Designing a nanobody against a Peptidase A2 domain-containing protein

How does a binder hold a surface that mixes negative charge with oily side chains? Acidic groups need polar partners when they leave water, while nonpolar ones need a close fit. This site, on the Peptidase A2 domain-containing protein from Tautonia plasticadhaerens, combines a glutamate-rich helix with aromatic and aliphatic residues on nearby strands. Every structure and binding effect here is a computed estimate, not a measurement.

Target sequence: MRFGYQPFEAQPTPADPSPVIYRPAVLVRVRGLPGELDLWGILDTGAVECVLPFEVYEAVEAARRGDDVGNLVDAGGRHRVLEYGTVEVEVAIKGRPLRWSAKVAFDRGRADEASWGHLGFLQYFNATFNGPERHVTLRPRGDRPPPILGR

Starting nanobody: EVQLVESGGGLVQPGGSLRLSCAASGVTTDNSVMGWFRQAPGKGREFVATHYTSKRRSRTNYADSVKGRFTISRDNAGNSVYLQMNSLRAEDTAVYYCLFSQLSPRSGIQIERYWGQGTQVTVSS

The two are predicted to dock like this:
């Protein structure tokens, strides 16, 4: 399934004077118990884990197991306090939903956009990025696919 | 357009109580979070308590360090939030920041966050 890059506001730089930058983002339905919402997130090949804004945790009531808290220092040296929870993730592939359970991090610090990392998302796809045409193709892999629910 | 007005900070002895208030104007309150974060000198801003509300439901959350001592509440209109702080300790000394955060439930959801200017809470014997 092919997904167009999405426009984001950007500060102009000498490398790109445009106030808009296109990034590989996918719209994903995130479900907890009982809440759900649709959430744009960046396909982040540099991220080990999926990281979502903490407001998503509140809105969907993600399932949390004990005191799963972690500290993360990002590339800028900033500390993040992460709370882990389990959500159902759904992506429509050629009009058919692909659903699976993922443990994701919720960032109470700075994150105001979702990041779809390797664990819980990218590990299930052959992802092909086309920079010139500004699209990404996600093809489910067969060796360890997430469970597909009957709906 | 979004404005947050905080009040209720001050100086208090250990074991004392304070009540913080925050009023948001220019907001849509359905599918939103209000709450409090705090920042002690030389430290990062940390989560204290949040109150999520939508037309269907509401939910509160607390940092482990304040559970049982602090109570967050939100008015029926959803544009004001309160933090009742009891059994205050020296470690609660910080600038407390009000948060309002809007989740847009449309296709392409975006998180919009607004912060108050902060109110000082000092717990000192």
């Amino acid at each position: 399934m092919r997904f167009g890059y999405q426009p984001f506001e950007a500060q102009p730089t000498p490398a790109d004077p445009s106030p808009v930058i296109y990034r590989p983002a996918v719209l994903v339905r995130v479900r907890g118990l009982p809440g759900e919402l649709d959430l744009w997130g960046i396909l982040d090949t540099g991220a080990v884990e999926c990281v979502l804004p903490f407001e998503v945790y509140e809105a969907v009531e993600a399932a949390r197991r004990g005191d799963d808290v972690g500290n993360l220092v990002d590339a800028g040296g900033r500390h993040r306090v992460l709370e882990y929870g389990t959500v159902e993730v759904e992506v429509a592939i050629k009009g058919r939903p692909l659903r699976w359970s993922a443990k994701v991090a919720f960032d109470r610090g700075r994150a105001d956009e979702a990041s779809w990392g390797h664990l819980g998302f990218l590990q299930y796809f052959n992802a092909t990025f086309n920079g010139p045409e500004r699209h990404v193709t996600l093809r489910p892999r067969g060796d360890r696919p997430p469970p597909i629910l009957g709906r | 357009e979004v404005q947050l007005v905080e009040s209720g900070g001050g100086l208090v002895q250990p074991g004392g109580s304070l009540r913080l208030s925050c009023a948001a104007s220019g907001v849509t309150t359905d599918n939103s979070v209000m709450g409090w974060f705090r920042q002690a000198p030389g430290k990062g801003r940390e989560f204290v308590a949040t109150h999520y509300t939508s037309k269907r439901r509401s939910r509160t959350n607390y940092a482990d360090s304040v559970k049982g001592r602090f109570t967050i509440s939100r008015d029926n209109a959803g544009n004001s939030v309160y933090l009742q702080m009891n059994s205050l300790r020296a470690e609660d000394t910080a600038v407390y920041y009000c948060l309002f955060s809007q989740l847009s439930p449309r296709s392409g959801i975006q998180i919009e966050r607004y912060w108050g200017q902060g109110t000082q809470v000092t717990v000192s014997s």

Numbering runs sequentially along each chain, without an antibody numbering scheme. Residues belong to the binder unless marked as the target's. Each trial alters the baseline, the best design so far.

Problem: Would the binder bind better or worse after R57->L, in CDR2?

Solution: Neither, the prediction is similar. R57 forms a salt bridge with target E61, while leucine finds no lasting partner, so that bridge seems dispensable. The baseline stays.

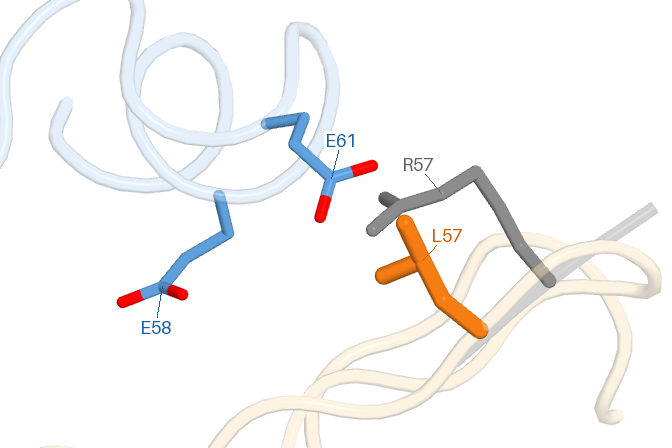
R57->L near target E58 and E61, with the old side chain gray, the new one orange and target residues blue. In every panel, a dashed line is a polar contact in that particular model; the discussion ignores those that don't recur across predictions.

Problem: Does the variant with T50->V, Y52->F, L103->P and I109->S bind more or less avidly than the baseline?

Solution: Far less avidly, by prediction, and it cannot be placed reliably. In the baseline, T50 hydrogen-bonds to target E58, Y52 rests against target E58 and A59, L103 meets target L37 and E55, and I109 grazes target W40. Valine cannot make that hydrogen bond and proline constrains CDR3, but no single change can be blamed.

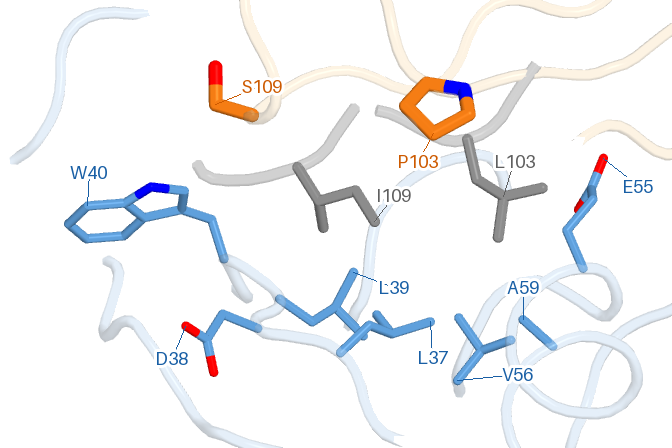
I109->S and L103->P overlaid on the earlier pose, near target L37, W40 and E55.

Problem: Could V33->T, Y52->E, L99->F and L103->M give the binder a tighter hold?

Solution: No, a far looser hold is predicted, with no dependable binding arrangement. All the original residues touch the target helix, including V33 at target E55 and L99 at target F54. A glutamate at 52 might repel target E58, though the group hides each change's effect.

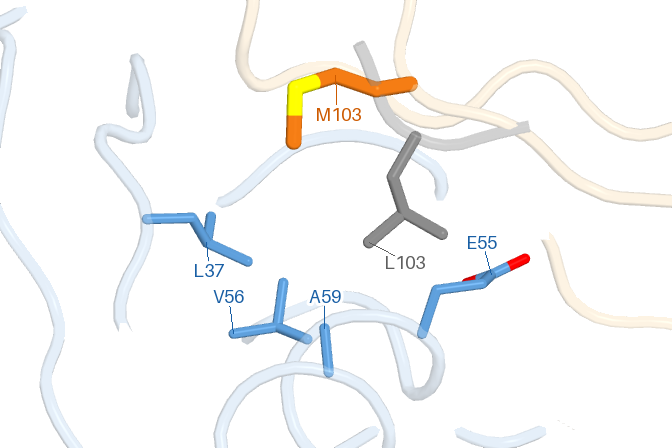
L103->M overlaid on the earlier pose, near target L37, E55, V56 and A59.

Problem: Is I109->L, in CDR3, a good or bad idea for binding?

Solution: A good idea, as predicted affinity rises. Isoleucine only brushes target W40, whereas leucine settles against target F8 and W40. Branching farther from the backbone may suit these aromatic rings in this setting. L109 joins the baseline.

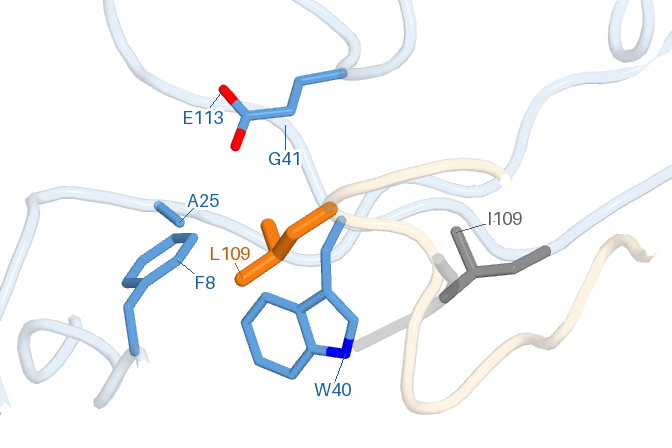
I109->L near target F8 and W40, with the old binder overlaid on the new pose.

Problem: What happens to binding in the L103->Q variant?

Solution: It is predicted to fall sharply, and the model cannot settle on a placement. Leucine lies against target L37 and E55. Glutamine's polar amide is presumably a poor substitute beside the oily target L37.

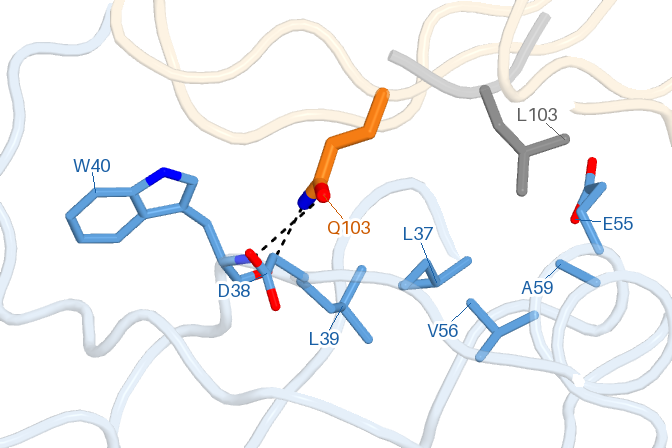
L103->Q near target L37, E55 and V56.

Problem: Would binding be better or worse after N31->I, in CDR1?

Solution: Worse, the model suggests. Asparagine skims target L37, and isoleucine keeps no regular contact. V33 and T50 gain contact with target F54, and F37 with target R108, but L109 leaves target F8 and W40 and I111 loses its backbone hydrogen bond to target D112. The cost may therefore arise indirectly, in CDR3.

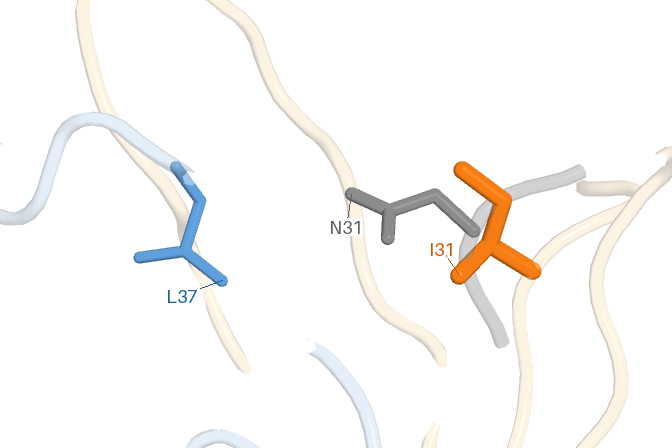
N31->I near target L37.

Problem: Do N31->L, S58->T, S104->R and Q110->R make the binder more or less avid?

Solution: More avid, by prediction. The new residues at 31, 58 and 104 have no persistent target partner. Q110 only grazes target D112 and E113, while arginine lies against both, reaches target F8 and forms a salt bridge with target E113. R106 also gains a backbone hydrogen bond to target D38. A positive charge beside this acidic loop is a plausible cause, but it is not isolated. All four changes enter the baseline.

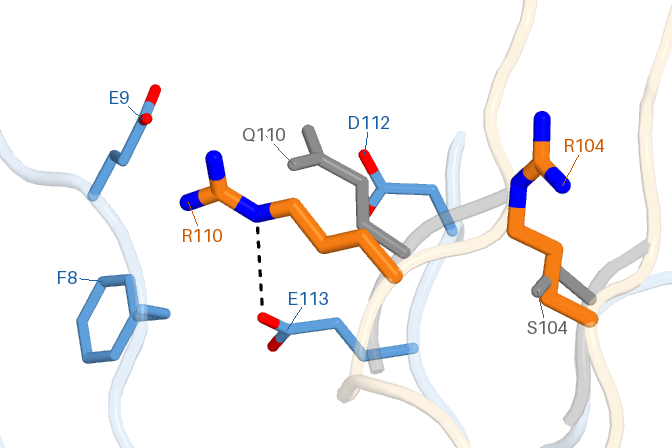
Q110->R and S104->R, with target F8, E9, D112 and E113.

Problem: Could P105->F, in CDR3, tighten the hold?

Solution: No, the expected hold is looser. Proline sits against target L37, whereas phenylalanine merely brushes target W40. R106 loses its backbone bond to target D38, and L109 its contact with target I42. Proline's rigid ring may set the loop's shape.

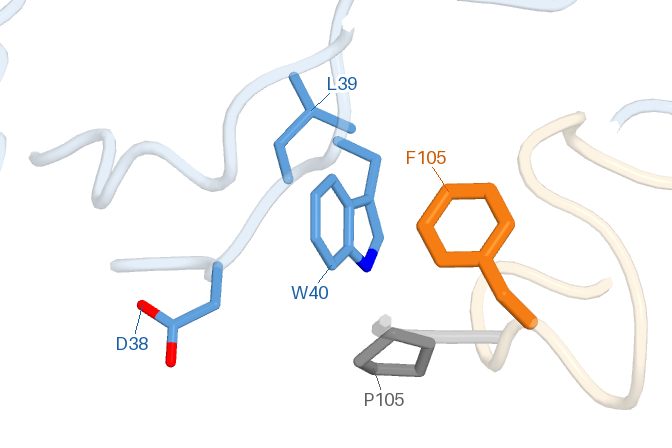
P105->F near target D38, L39 and W40, with the old binder overlaid on the new pose.

Problem: Is combining Y52->F, R57->P, L103->F and L109->I a good or bad idea?

Solution: A bad idea, with a steep predicted drop. F52 keeps its contacts with target E58 and A59, P57 gives up the bridge to target E61, F103 reaches additionally to target V56 and A59, and I109 loses target G41 and I42. The backbone bond between R106 and target D38 also disappears. This trial alone cannot identify the cause.

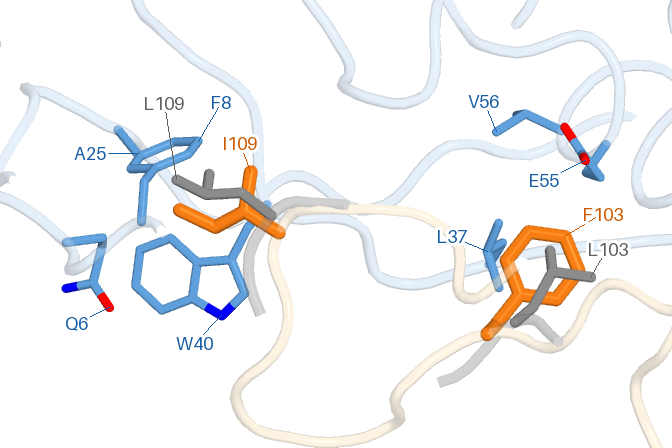
L109->I and L103->F near target F8, L37, W40 and E55.

Problem: What happens to binding with L109->I alone?

Solution: It likely stays put. Isoleucine retains target Q6 and I42, gives up target F8, W40 and G41, and picks up target E113. Leucine's earlier advantage thus seems to depend on the surrounding sequence. The baseline keeps L109.

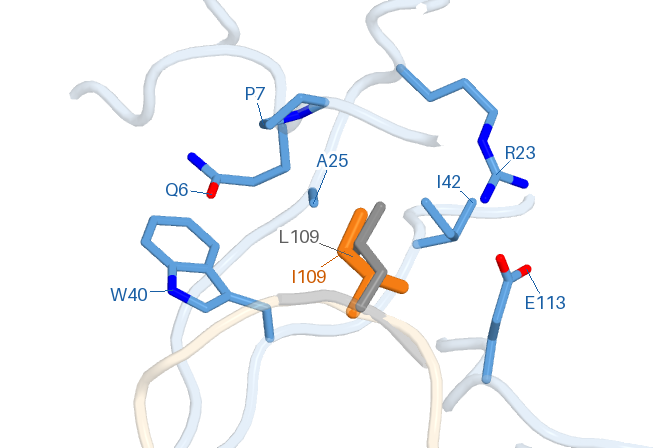
L109->I near target Q6, W40, I42 and E113.

Problem: Would the binder do better or worse after Y52->F alone, in CDR2?

Solution: Better, according to the prediction. Either ring rests against target E58 and A59, so the local contacts do not explain the gain. Removing the hydroxyl may spare a polar group from burial. Elsewhere, L109 trades target I42 for target P7, and R110 hydrogen-bonds to the backbone of target E9. F52 joins the baseline.

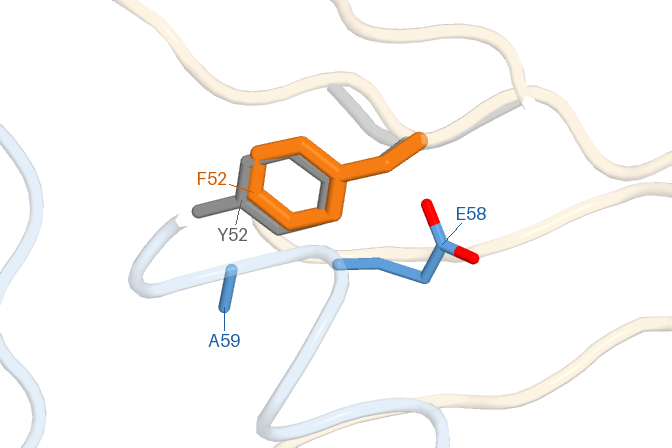
Y52->F beside target E58 and A59.

Problem: Does the variant with R57->S, R106->F, L109->D and R110->K bind more or less avidly?

Solution: Far less avidly, the model predicts, and the binder shifts position. S57 loses what was only a faint contact. F106 forfeits the salt bridge to target D38 and the backbone bonds to target D38 and W40. D109 brings charge beside target W40 and leaves target Q6, P7 and F8. K110 keeps the bridge to target E113 but loses the bond to target E9. These CDR3 losses may act together.

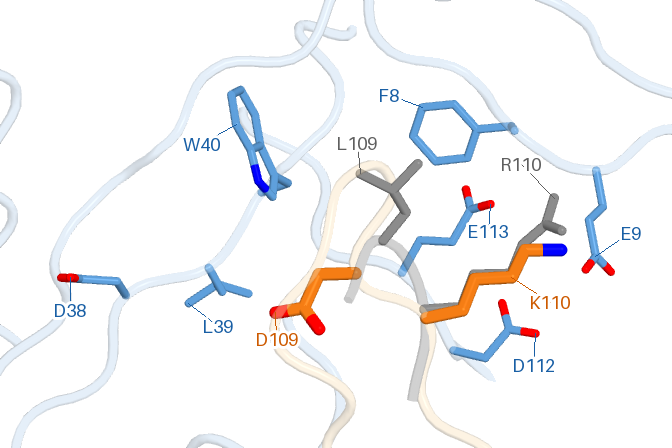
L109->D and R110->K near target F8, E9, W40 and E113.

Problem: Could T50->V, R59->K, P105->Y and I111->Y strengthen the hold?

Solution: No, the predicted hold is much weaker, and no trustworthy placement emerges. The changes put at risk T50's hydrogen bond to target E58, R59's bonds to target Y57, P105's fit against target L37, and I111's seat among target P53, E55 and D112. Their separate costs are unknown.

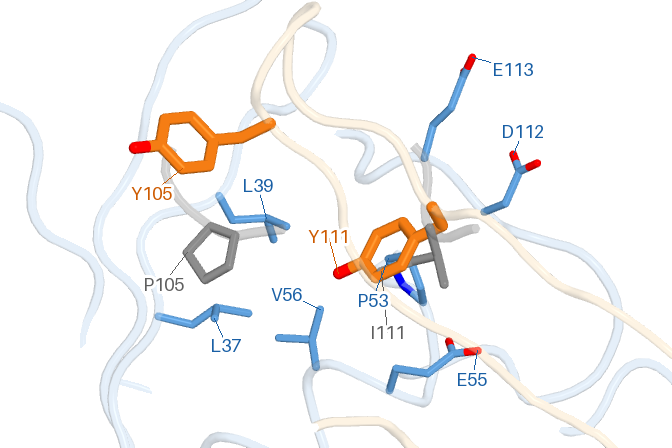
I111->Y and P105->Y overlaid on the earlier pose, near target L37, P53 and D112.

Problem: Are R57->K, L99->Y, S101->R and L109->V a good or bad idea together?

Solution: A bad idea, as predicted binding plunges and the binder's position is uncertain. In the baseline, R57 is peripheral, L99 meets target F54, S101 hydrogen-bonds to target E55, and L109 lies by target F8 and W40. Larger residues at 99 and 101 may crowd the helix, even though arginine's charge complements it, but neither is tested alone.

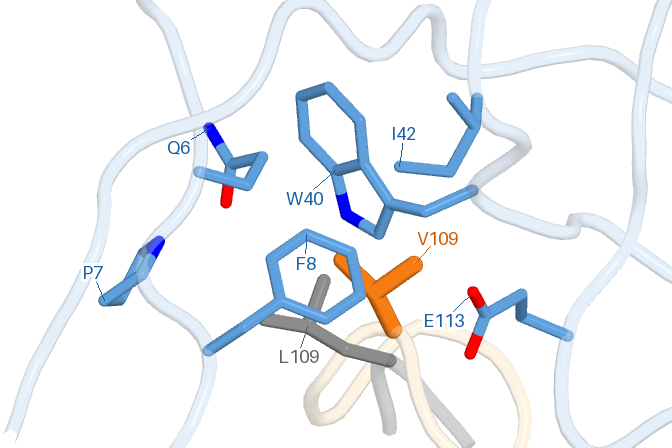
L109->V near target Q6, P7, F8 and W40.

Problem: What happens to binding in the R59->I variant, in CDR2?

Solution: It likely drops a long way. Arginine hydrogen-bonds to the side chain and backbone of target Y57 and lies along target E58 and E61. Isoleucine, short and nonpolar, keeps only target E61. CDR3 also loses contacts with target L37 and D38, suggesting that R59 helps position the whole binder.

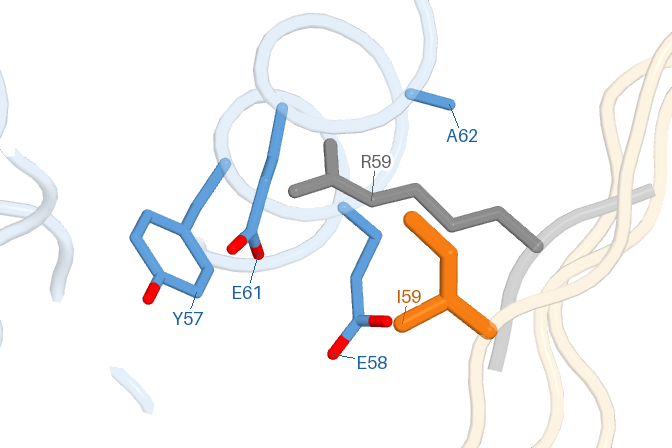
R59->I near target Y57, E58 and E61.

Problem: Would binding be better or worse after R57->K alone?

Solution: Neither, it should be similar. Arginine now only grazes target G35, A59 and E61, while lysine makes a salt bridge to target E61. As with leucine earlier, the bridge seems to matter little, perhaps because water competes for it. The baseline keeps R57.

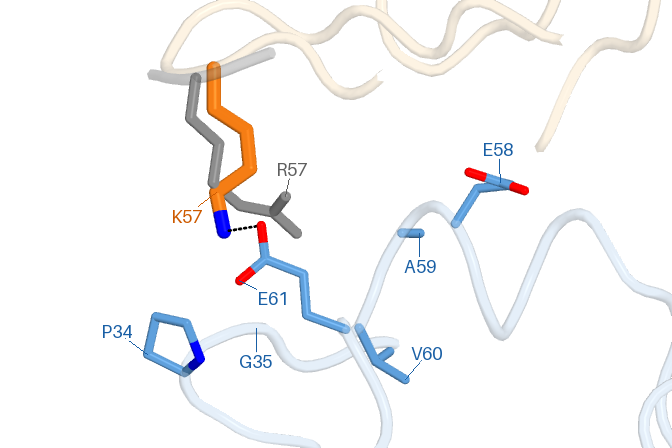
R57->K near target G35, A59 and E61.

Problem: Does L103->F alone make the binder more or less avid?

Solution: Much less avid, by prediction. Phenylalanine retains target L37 and E55 and adds target V56 and A59, yet P105 leaves target L37 and R106 loses its backbone bond to target D38. The bulkier ring apparently gains contact at its neighbors' expense.

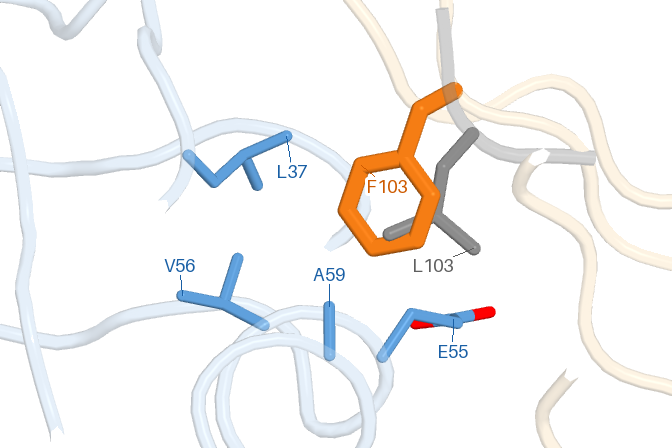
L103->F among target L37, E55, V56 and A59.

Problem: Could L103->K give a tighter hold?

Solution: No, a far looser one is expected. Lysine keeps target L37 but leaves target E55, reaching instead to target L39 and the backbone of target D38. P105 again loses target L37, and R106 its backbone bond to target D38. With glutamine and phenylalanine also faring poorly, this position seems to need both leucine's size and its nonpolar character.

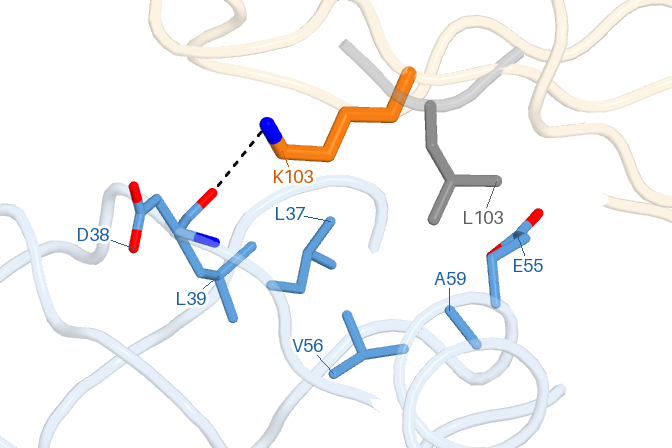
L103->K near target L37, D38, L39 and E55.

The best design carries N31->L, Y52->F, S58->T, S104->R, I109->L and Q110->R. It is predicted to bind far better than the starting nanobody, with a confidently modelled interface.

Final sequence: EVQLVESGGGLVQPGGSLRLSCAASGVTTDLSVMGWFRQAPGKGREFVATHFTSKRRTRTNYADSVKGRFTISRDNAGNSVYLQMNSLRAEDTAVYYCLFSQLRPRSGLRIERYWGQGTQVTVSS

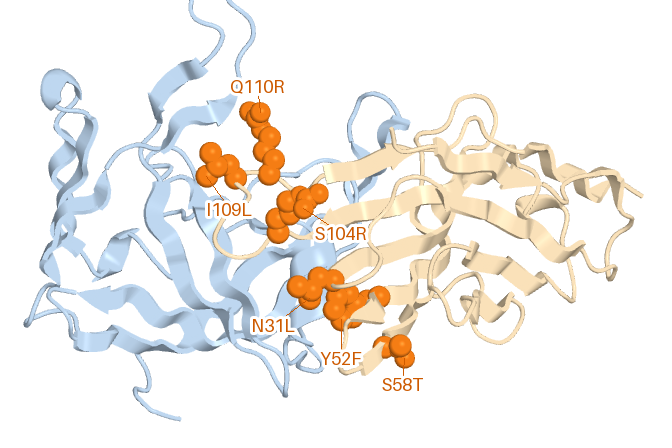
The final complex, with the target pale blue, the binder pale orange and side chains that differ from the start as orange spheres.

What does this target want? Along its helix, the predictions favor arginine at 59 to hydrogen-bond to target Y57, and phenylalanine at 52 against target E58 and A59. They also retain polar partners for the helix's acids, T50 and N61 for target E58 and S101 and R113 for target E55, with nonpolar F37 and L99 against target F54, although none of these is tested alone.

In CDR3, the predictions favor leucine at 103 and proline at 105 beside target L37, with R106 bonded to target D38. Position 109 suits a branched nonpolar residue, leucine being the safer choice by target F8 and W40. R110 and I111 engage the acidic loop at target D112 and E113. Position 57 tolerates arginine, lysine or leucine.

The predictions discourage polar, charged or aromatic replacements at 103, phenylalanine at 105, and isoleucine at 31 or 59. An added contact appears to be worth little if it pulls CDR3 away from the target strand carrying L37 and D38.